# Interface edits in a minibinder against ribonuclease VapC

The starting design was a 94-residue minibinder modelled against the bacterial ribonuclease VapC, which it met mainly through its first and fourth helices.

Target sequence: MSKAIVDTNILIRLIVQDDDLKKRACEKLLEKAKRHEVILYVLPVTILEIVWIMEKYYRLDKKSIKGFVVALLNTPDLKVEMEDVFRSAIEVYAEKNIKFADAVIAYWGMDKGLTAIYTYDERDFKRIEGLEVRKP

Starting design: SKKPTKEQKQIIIPAALFMQGQLPDIESEEEFYEVFKEFAKNNPAFKHLSDEEIDKLAKKLAKVFEKNKDKLRKMSLFEQASVIKKLVKKAVLQ

A model of the two together, with the target as the first chain:
Amino acid sequence: MSKAIVDTNILIRLIVQDDDLKKRACEKLLEKAKRHEVILYVLPVTILEIVWIMEKYYRLDKKSIKGFVVALLNTPDLKVEMEDVFRSAIEVYAEKNIKFADAVIAYWGMDKGLTAIYTYDERDFKRIEGLEVRKP
Amino acid sequence: SKKPTKEQKQIIIPAALFMQGQLPDIESEEEFYEVFKEFAKNNPAFKHLSDEEIDKLAKKLAKVFEKNKDKLRKMSLFEQASVIKKLVKKAVLQ
């Protein structure tokens, strides 16, 4: 059984449903994963990029973006790295007025046992419980 | 089947993505209608539609959502995406 990375354009094509030859190839890849012929990994940068595309290109609201990220995390055919970090980050992102990247920084840091952050973006990080916000 | 106009093509993908993204949280036809109207008013893909056209579209899509939500919630992410795009396209072309 092989292991591989799936990148952003594969996932976006599957979600946006461009009806072309490339979309059909992406669907066949998912069928391989369902049959356990390959393990498909989604690396953390890919999640950030998907959220960015949904925010900036499709102009989706935060609740809709949360819906997609949670559904990705719940997809058994995909092995999403740092799953717990992203579950926490997407919840805070949807609930509070903060950037997704800042939520990821905070929860990734706290997952590593880091409870203080130096930043000039105090507003975002003060909205996250458990993190001490410091200016240089 | 019927081919969408340029204006109809602009709205199908954003509307389908909205419906799919909201699927876990919206509970009623009325809630979908209200939340979709607000989304459409603030999304550039819908700039060419009047308030009346947005209202009519929201009513159509809210009925589609209510009729299909339980079935859709049992599907995987990628199955949902395929089915929702077809449903939204059909509603837009009516």

On binder helix 1, I13, L17 and Q20 covered a patch formed by target V16, Y58, L60 and F68, while Q22 hydrogen-bonded to target D61 and S64. Binder F39, on helix 2, and the loop residues N43 and P44 lay along target Y58 to L60. On helix 4, L77 and F78 met a hydrophobic surface, and A81 and K85 reached target Q17.

All structures and effects on binding described here came from computation rather than measurement. Each step applied several edits to the baseline, the best binder at that point.

## 1. I13L + G21S + E79D

Binder I13 rested on target V16 and Y58, G21 grazed the target helix around G67, and E79 had no stable partner. It seemed from the prediction that these edits were highly unfavorable to binding, and the baseline stood. No reliable bound arrangement emerged, so contacts could not explain the loss.

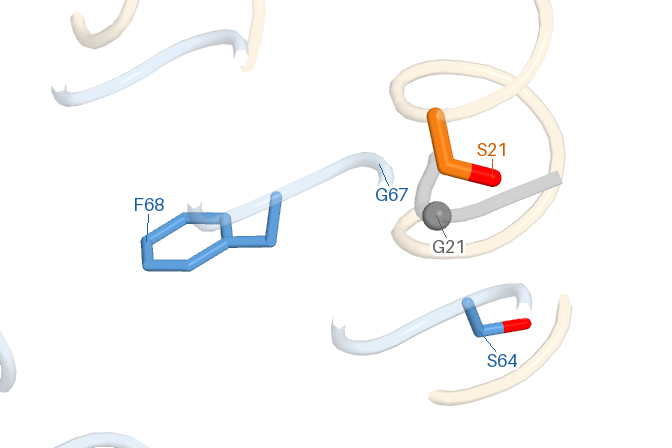
G21S beside target S64, G67 and F68, with the old side chain gray, the new one orange and target residues blue. Each close-up shows one of several predicted models, with close polar atoms joined by dashes; only those that persist from model to model count as bonds in the text.

## 2. I13L + Q20S + Q22A + P44G

Binder I13 touched target V16 and Y58, Q20 touched target F68, Q22 bonded to target D61 and S64, and P44 met target R59. With these edits in the binder, predicted affinity fell sharply, and they were dropped. L13 and S20 kept their partners, but A22 could not form the side-chain hydrogen bonds, G44 disengaged, and binder K85 lost its bond to the target backbone. The missing polar contacts probably contributed.

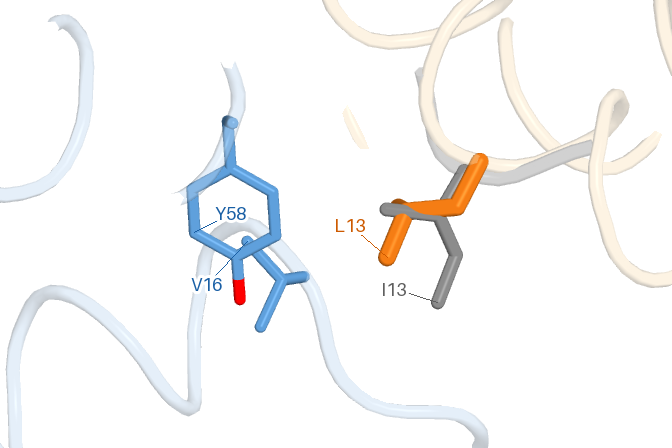
I13L beside target V16 and Y58.

## 3. F18Y + N43M + F78S

Binder F18 brushed target L60, D61 and S64, N43 bonded to the backbone of target Y58 and R59, and F78 sat among target L14, I15, L30 and L78. Once the edits were made, the modelled interaction was severely undermined, and none was kept. The binder could not be placed confidently, although serine would plausibly leave the hydrophobic site of F78 unfilled.

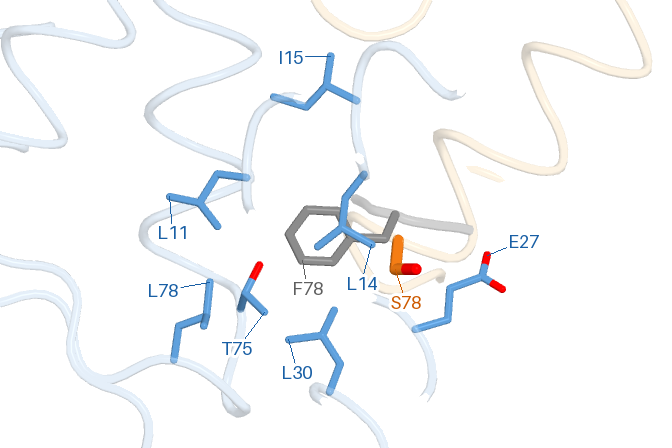
F78S among target L14, I15, L30 and L78.

## 4. I13V + L17N + D25Y

Binder I13 and L17 together covered target V16, Y58, L60 and F68, while D25 just reached target K63. The computed affinity trailed far behind that of the baseline, which was retained. Y25 met target K63 and G67, but V13 lost target V16, and both N17 and N43 lost target Y58. A polar asparagine probably suited the middle of this hydrophobic patch poorly.

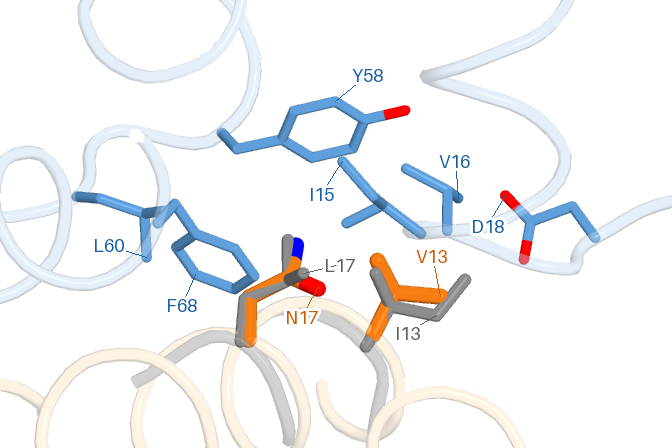
L17N and I13V near target V16, Y58, L60 and F68.

## 5. P14Y + L17N + F39L + F78Y

Binder L17 and F39 packed against target L60, which P14 only skimmed, and F78 occupied its leucine-rich site. The edits appeared strongly unfavorable to predicted binding and were discarded. Y14 gained packing on target L60, but N17 lost target Y58 and F68, L39 shifted to target D61, and Y78 kept only target L14 and L30. Added polarity may have disturbed both hydrophobic patches at once.

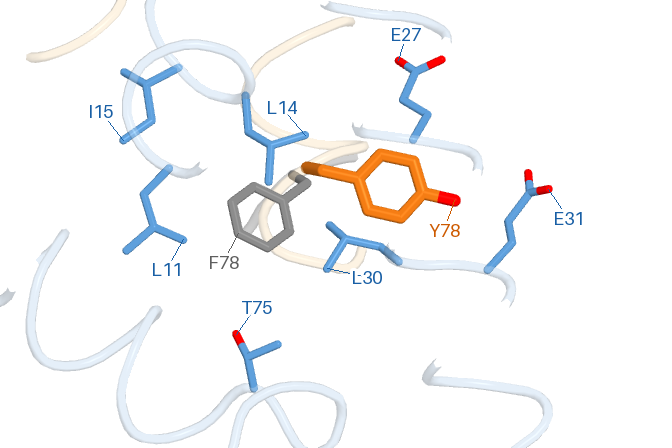
F78Y among target L14, I15, E27 and L30.

## 6. I13V + F18H + F39G + F78W

Binder I13 lay on target V16 and Y58, F18 near target L60, F39 against it, and F78 among target L14, I15, L30 and L78. When the binder carried these edits, its expected affinity dropped steeply, so the baseline remained. W78 additionally reached target L11 and T75, and H18 leaned on target L60. However, V13 and G39 gave up packing and binder Q22 lost its hydrogen bonds, which may have outweighed any benefit of the larger ring.

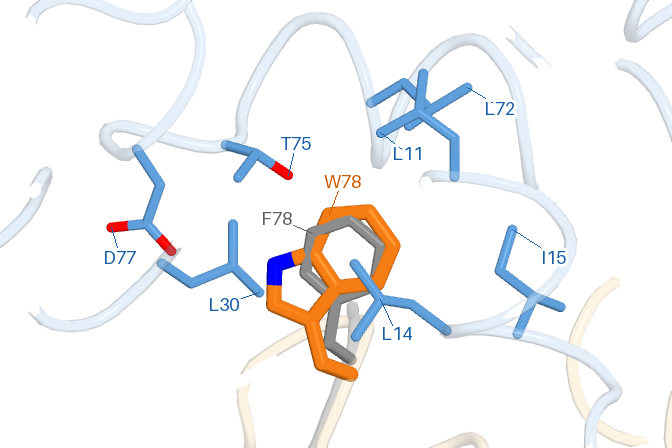
F78W among target L11, L14, I15, L30 and T75.

## 7. D25A + F78L + K85E

Binder D25 grazed target K63, F78 filled its hydrophobic site, and K85 lay against target Q17 and bonded to its backbone. With the edits made, the predicted interaction was greatly weakened, and they were set aside. A25 lost contact, the new leucine reached only target L14 and L30, and E85 kept the packing without the bond. Leucine was probably too small, and a glutamate side chain cannot replace lysine as a hydrogen-bond donor.

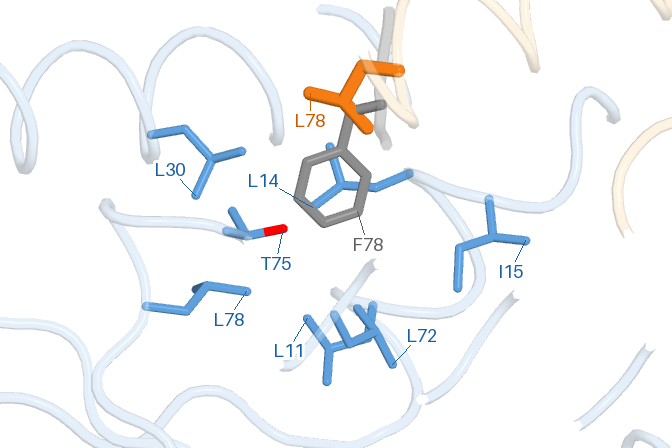
F78L among target L14, I15, L30 and L78.

## 8. P14M + L17G + F78E

Binder P14 lightly touched target L60, L17 spanned target Y58, L60 and F68, and F78 faced target I15 and nearby leucines. The modelled affinity fell far short of the baseline's, and the edits were rejected. No dependable complex was obtained. Stripping a side chain from one hydrophobic patch while putting a charge into the other was a likely cause.

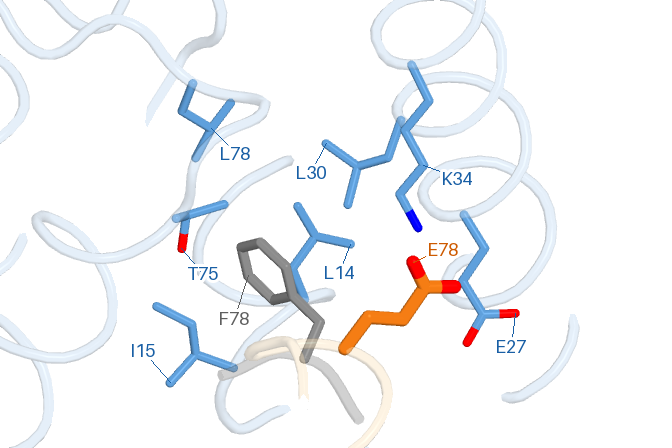
F78E near target L14, I15, E27 and L30.

## 9. F39S + N43Q + A81G + K85P

Binder F39 and N43 held target Y58 to L60, A81 touched target I15 and Q17, and K85 bonded to the latter's backbone. These edits seemed unfavorable to computed binding and were not adopted. G81 made a backbone-to-backbone hydrogen bond with target Q17, and P85 lay along target V16 to D18. Yet Q43 packed without hydrogen bonding, while S39, L77 and F78 lost target L60, L72 and L30, respectively. The new contacts apparently did not repay those losses.

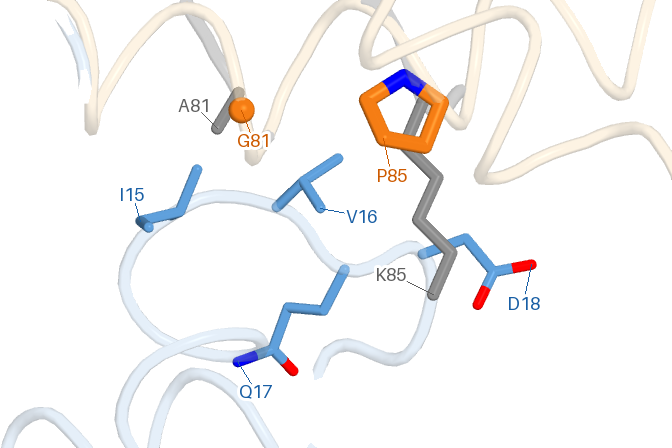
K85P and A81G near target I15 to D18, with the old binder laid onto the new pose.

## 10. G21L + Q22S + L77V

Binder G21 lay close to target K63, S64, G67 and F68, Q22 bonded to target D61 and S64, and L77 covered target F68, A71 and L72. With these edits aboard, predicted affinity fell heavily, leaving the baseline unchanged. The binding mode was uncertain, so crowding by L21 and the shorter reach of S22 and V77 remained conjectures.

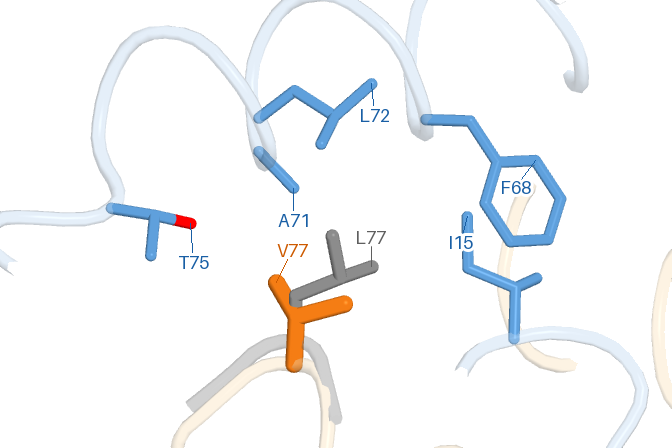
L77V near target F68, A71 and L72, with the variant laid onto the earlier design's pose.

## 11. N43H + S76Y + S82N

Binder N43 bonded to the backbone of target Y58 and R59, the loop residue S76 had no stable partner, and S82 on helix 4 skimmed target Q17. Once the edits were made, the predicted interaction was strengthened, and all three entered the baseline.

H43 kept the bond to target Y58 and packed against target R59. Y76 settled on target P76, a pairing that suits aromatic rings, and N82 hydrogen-bonded to target K23 and E27. Binder F78 also reached target L11 and T75, while K85 moved its backbone bond to target I15. The gain probably came from extending the rim around an intact core, although no edit was tested alone.

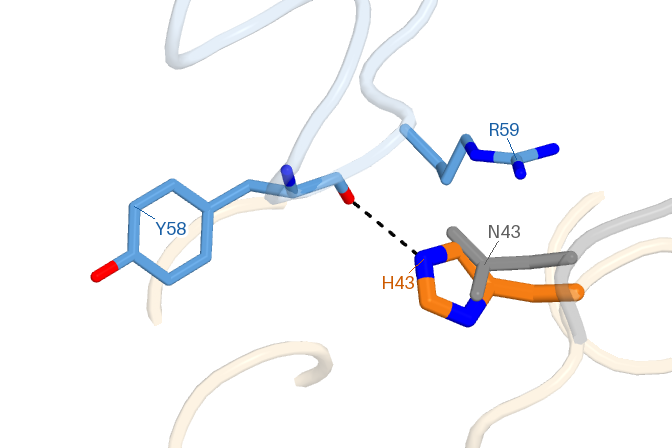
N43H beside target Y58 and R59.

## 12. L17Y + Q22K + F78V + K85Q

In the new baseline, L17 and F78 filled the two hydrophobic patches, Q22 bonded to target D61 and S64, and K85 bonded to target I15. The expected affinity of the variant lagged far behind, and it was abandoned. It had no trustworthy placement to interpret, though valine probably underfilled the site that phenylalanine had occupied.

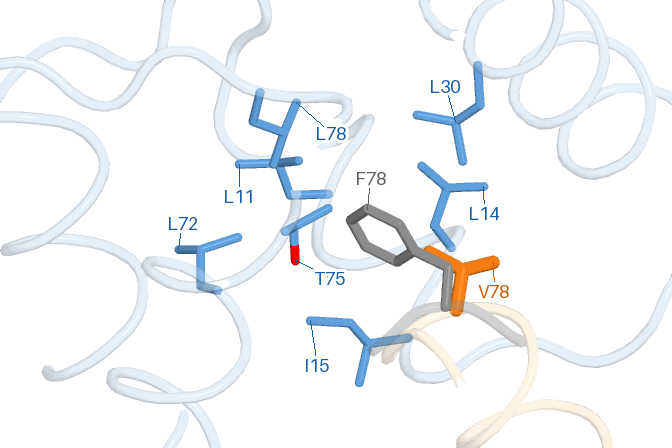
F78V among target L14, I15, L30 and L78, with the variant superposed on the earlier design's pose.

## 13. L17A + F78L + A81P + K85A

Binder L17 touched target V16, Y58, L60 and F68, while F78, A81 and K85 converged on target I15. The edits appeared very unfavorable to modelled binding, and the baseline stayed. No convincing complex was found. Smaller side chains may have thinned the packing, and proline may have distorted helix 4.

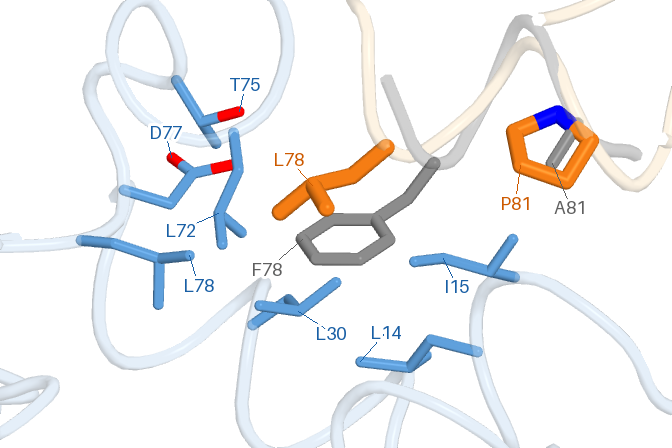
F78L and A81P near target L14, I15 and L30, with the variant laid onto the earlier design's pose.

## 14. Q20M + Q22D + N82Q

Binder Q20 rested on target F68, Q22 bonded to target D61 and S64, and N82 to target K23 and E27. When the binder carried these edits, computed affinity fell markedly, and none was retained. M20 moved to target I15, and Q82 bonded only to target E27. D22 still bonded to target S64 but placed its negative charge beside target D61, a plausible source of repulsion.

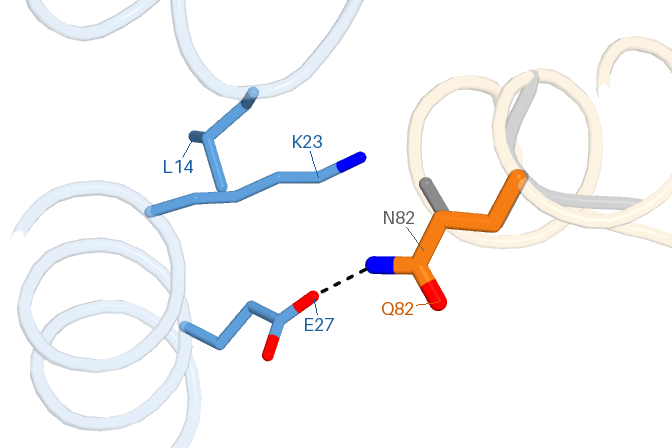
N82Q near target L14, K23 and E27.

## 15. D25Q + V35E + N82K

Binder D25 brushed target K63, V35 on helix 2 made no lasting contact, and N82 bonded to target K23 and E27. After the edits, the predicted interaction was preserved at about the level of the baseline, which was kept. Q25 and E35 stayed peripheral. K82 packed against target Q17 and formed a salt bridge with target E27, and binder K85 returned to target Q17. One polar network seemingly replaced another of similar worth.

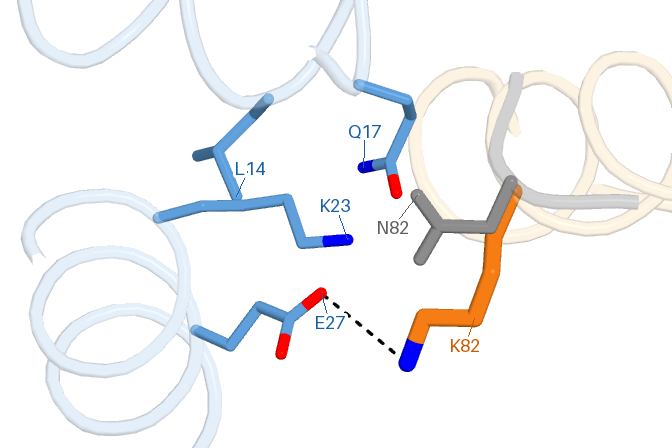
N82K near target Q17, K23 and E27.

## 16. Q22V + V35E + H43N

Binder Q22 bonded to target D61 and S64, V35 lacked a partner, and H43 engaged target Y58 and R59. The predicted affinity trailed that of the baseline, so the edits were dropped. V22 lost the hydrogen bonds, and N43 kept its bond to target Y58 without packing on target R59. E35 formed a salt bridge with target K63 but approached the like charge of target D61, probably offering little compensation.

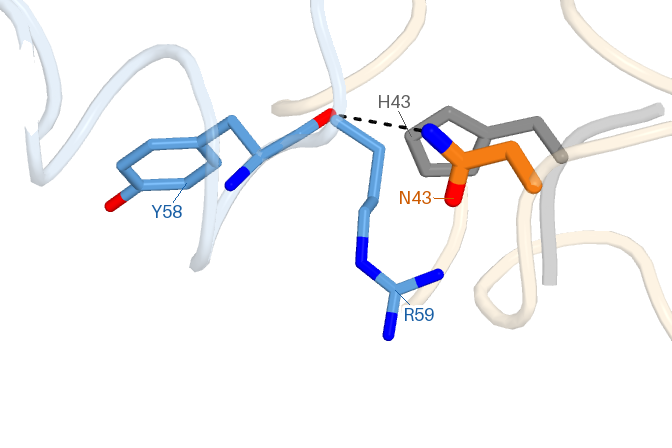
H43N beside target Y58 and R59.

## 17. I13L + F18H + P44L + N82Q

Binder I13 touched target V16 and Y58, F18 skimmed target L60, D61 and S64, P44 met target R59, and N82 bonded to target K23 and E27. The edits seemed inconsequential for modelled binding and were not carried forward. Both leucines preserved the earlier packing. H18 gained a hydrogen bond to target S64, perhaps offsetting those lost by Q82, which merely rested on target K23. This suggested that I13L and N82Q had not driven the earlier losses.

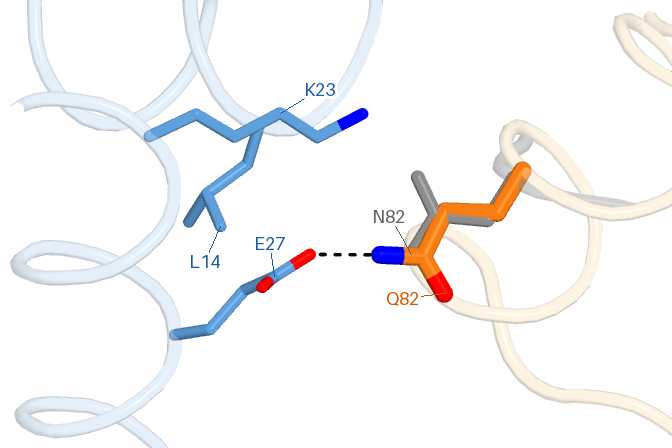
N82Q beside target L14, K23 and E27.

## 18. E34K + H43N + Y76S

Binder E34 had no stable partner, H43 engaged target Y58 and R59, and Y76 lay on target P76. With these edits in the binder, expected affinity fell, and the baseline held. K34 made no lasting contact, and the two reversions removed packing on target R59 and P76. Binder F78 also lost target L11 and T75, and N82 its bond to target E27. H43, Y76 or both had therefore probably contributed in step 11.

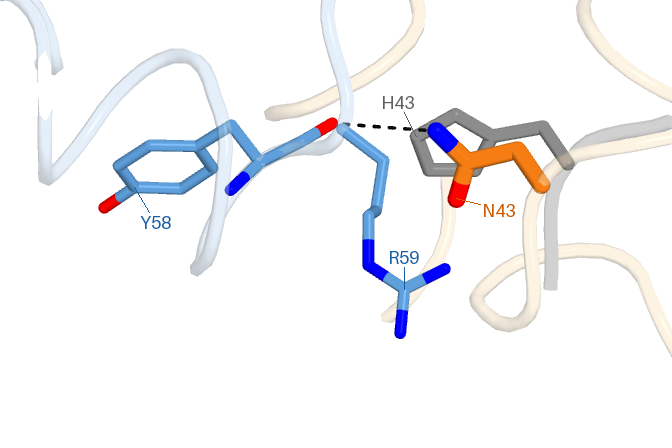
H43N next to target Y58 and R59.

## 19. P14I + D25Q + E30K + N82K

Binder P14 and E30 made no persistent contact, D25 grazed target K63, and N82 bonded to target K23 and E27. Once the edits were made, the computed interaction was strengthened, and the variant became the baseline. I14 packed against target Y58, K30 had no steady partner, and Q25 and K82 behaved as in step 15. Since that step had been neutral, the added hydrophobic contact of I14 was the likeliest explanation, although E30K or the absence of V35E could also have mattered.

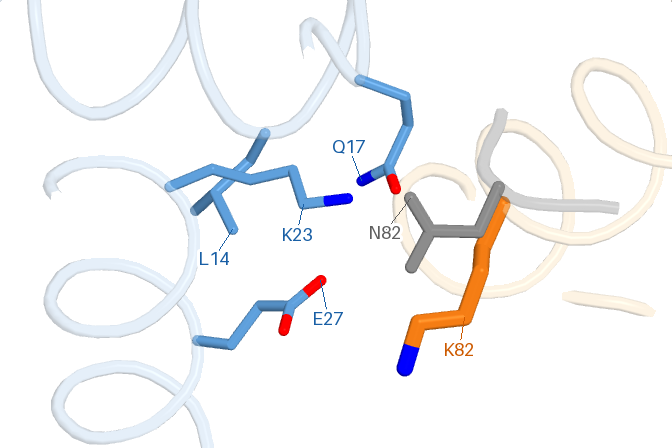
N82K beside target Q17, K23 and E27.

## The final design and what the target favors

The best design came from step 19 and carried P14I + D25Q + E30K + N43H + S76Y + S82K relative to the start. It was predicted to bind better than the starting design, with a confidently modelled interface.

Final design: SKKPTKEQKQIIIIAALFMQGQLPQIESEKEFYEVFKEFAKNHPAFKHLSDEEIDKLAKKLAKVFEKNKDKLRKMYLFEQAKVIKKLVKKAVLQ

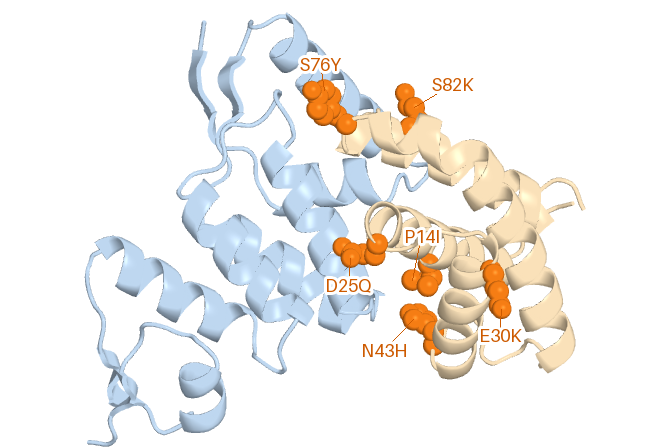
The final complex, with the target pale blue, the binder pale orange and side chains that differ from the start as orange spheres.

Because edits always came in groups, the preferences at single positions are inferences. The predictions favored two hydrophobic anchors. One was binder L17, supported by aliphatic residues at 13 and 14 and by F39, over target V16, Y58, L60 and F68. The other was binder L77 and F78, against target I15 and the surrounding leucines. Around them, the predictions favored glutamine at binder position 22 for target D61 and S64, histidine at 43 for target Y58 and R59, and tyrosine at 76 for target P76. Position 82 suited lysine or asparagine facing target E27, and position 85 a lysine able to bond to the target backbone.

The predictions argued against shrinking the anchors, making them polar, or placing an acid beside target D61. Every variant that replaced binder L17, Q22, F39, F78 or K85 fared worse, whereas the predicted gains came with those residues intact and new contacts added at their edges.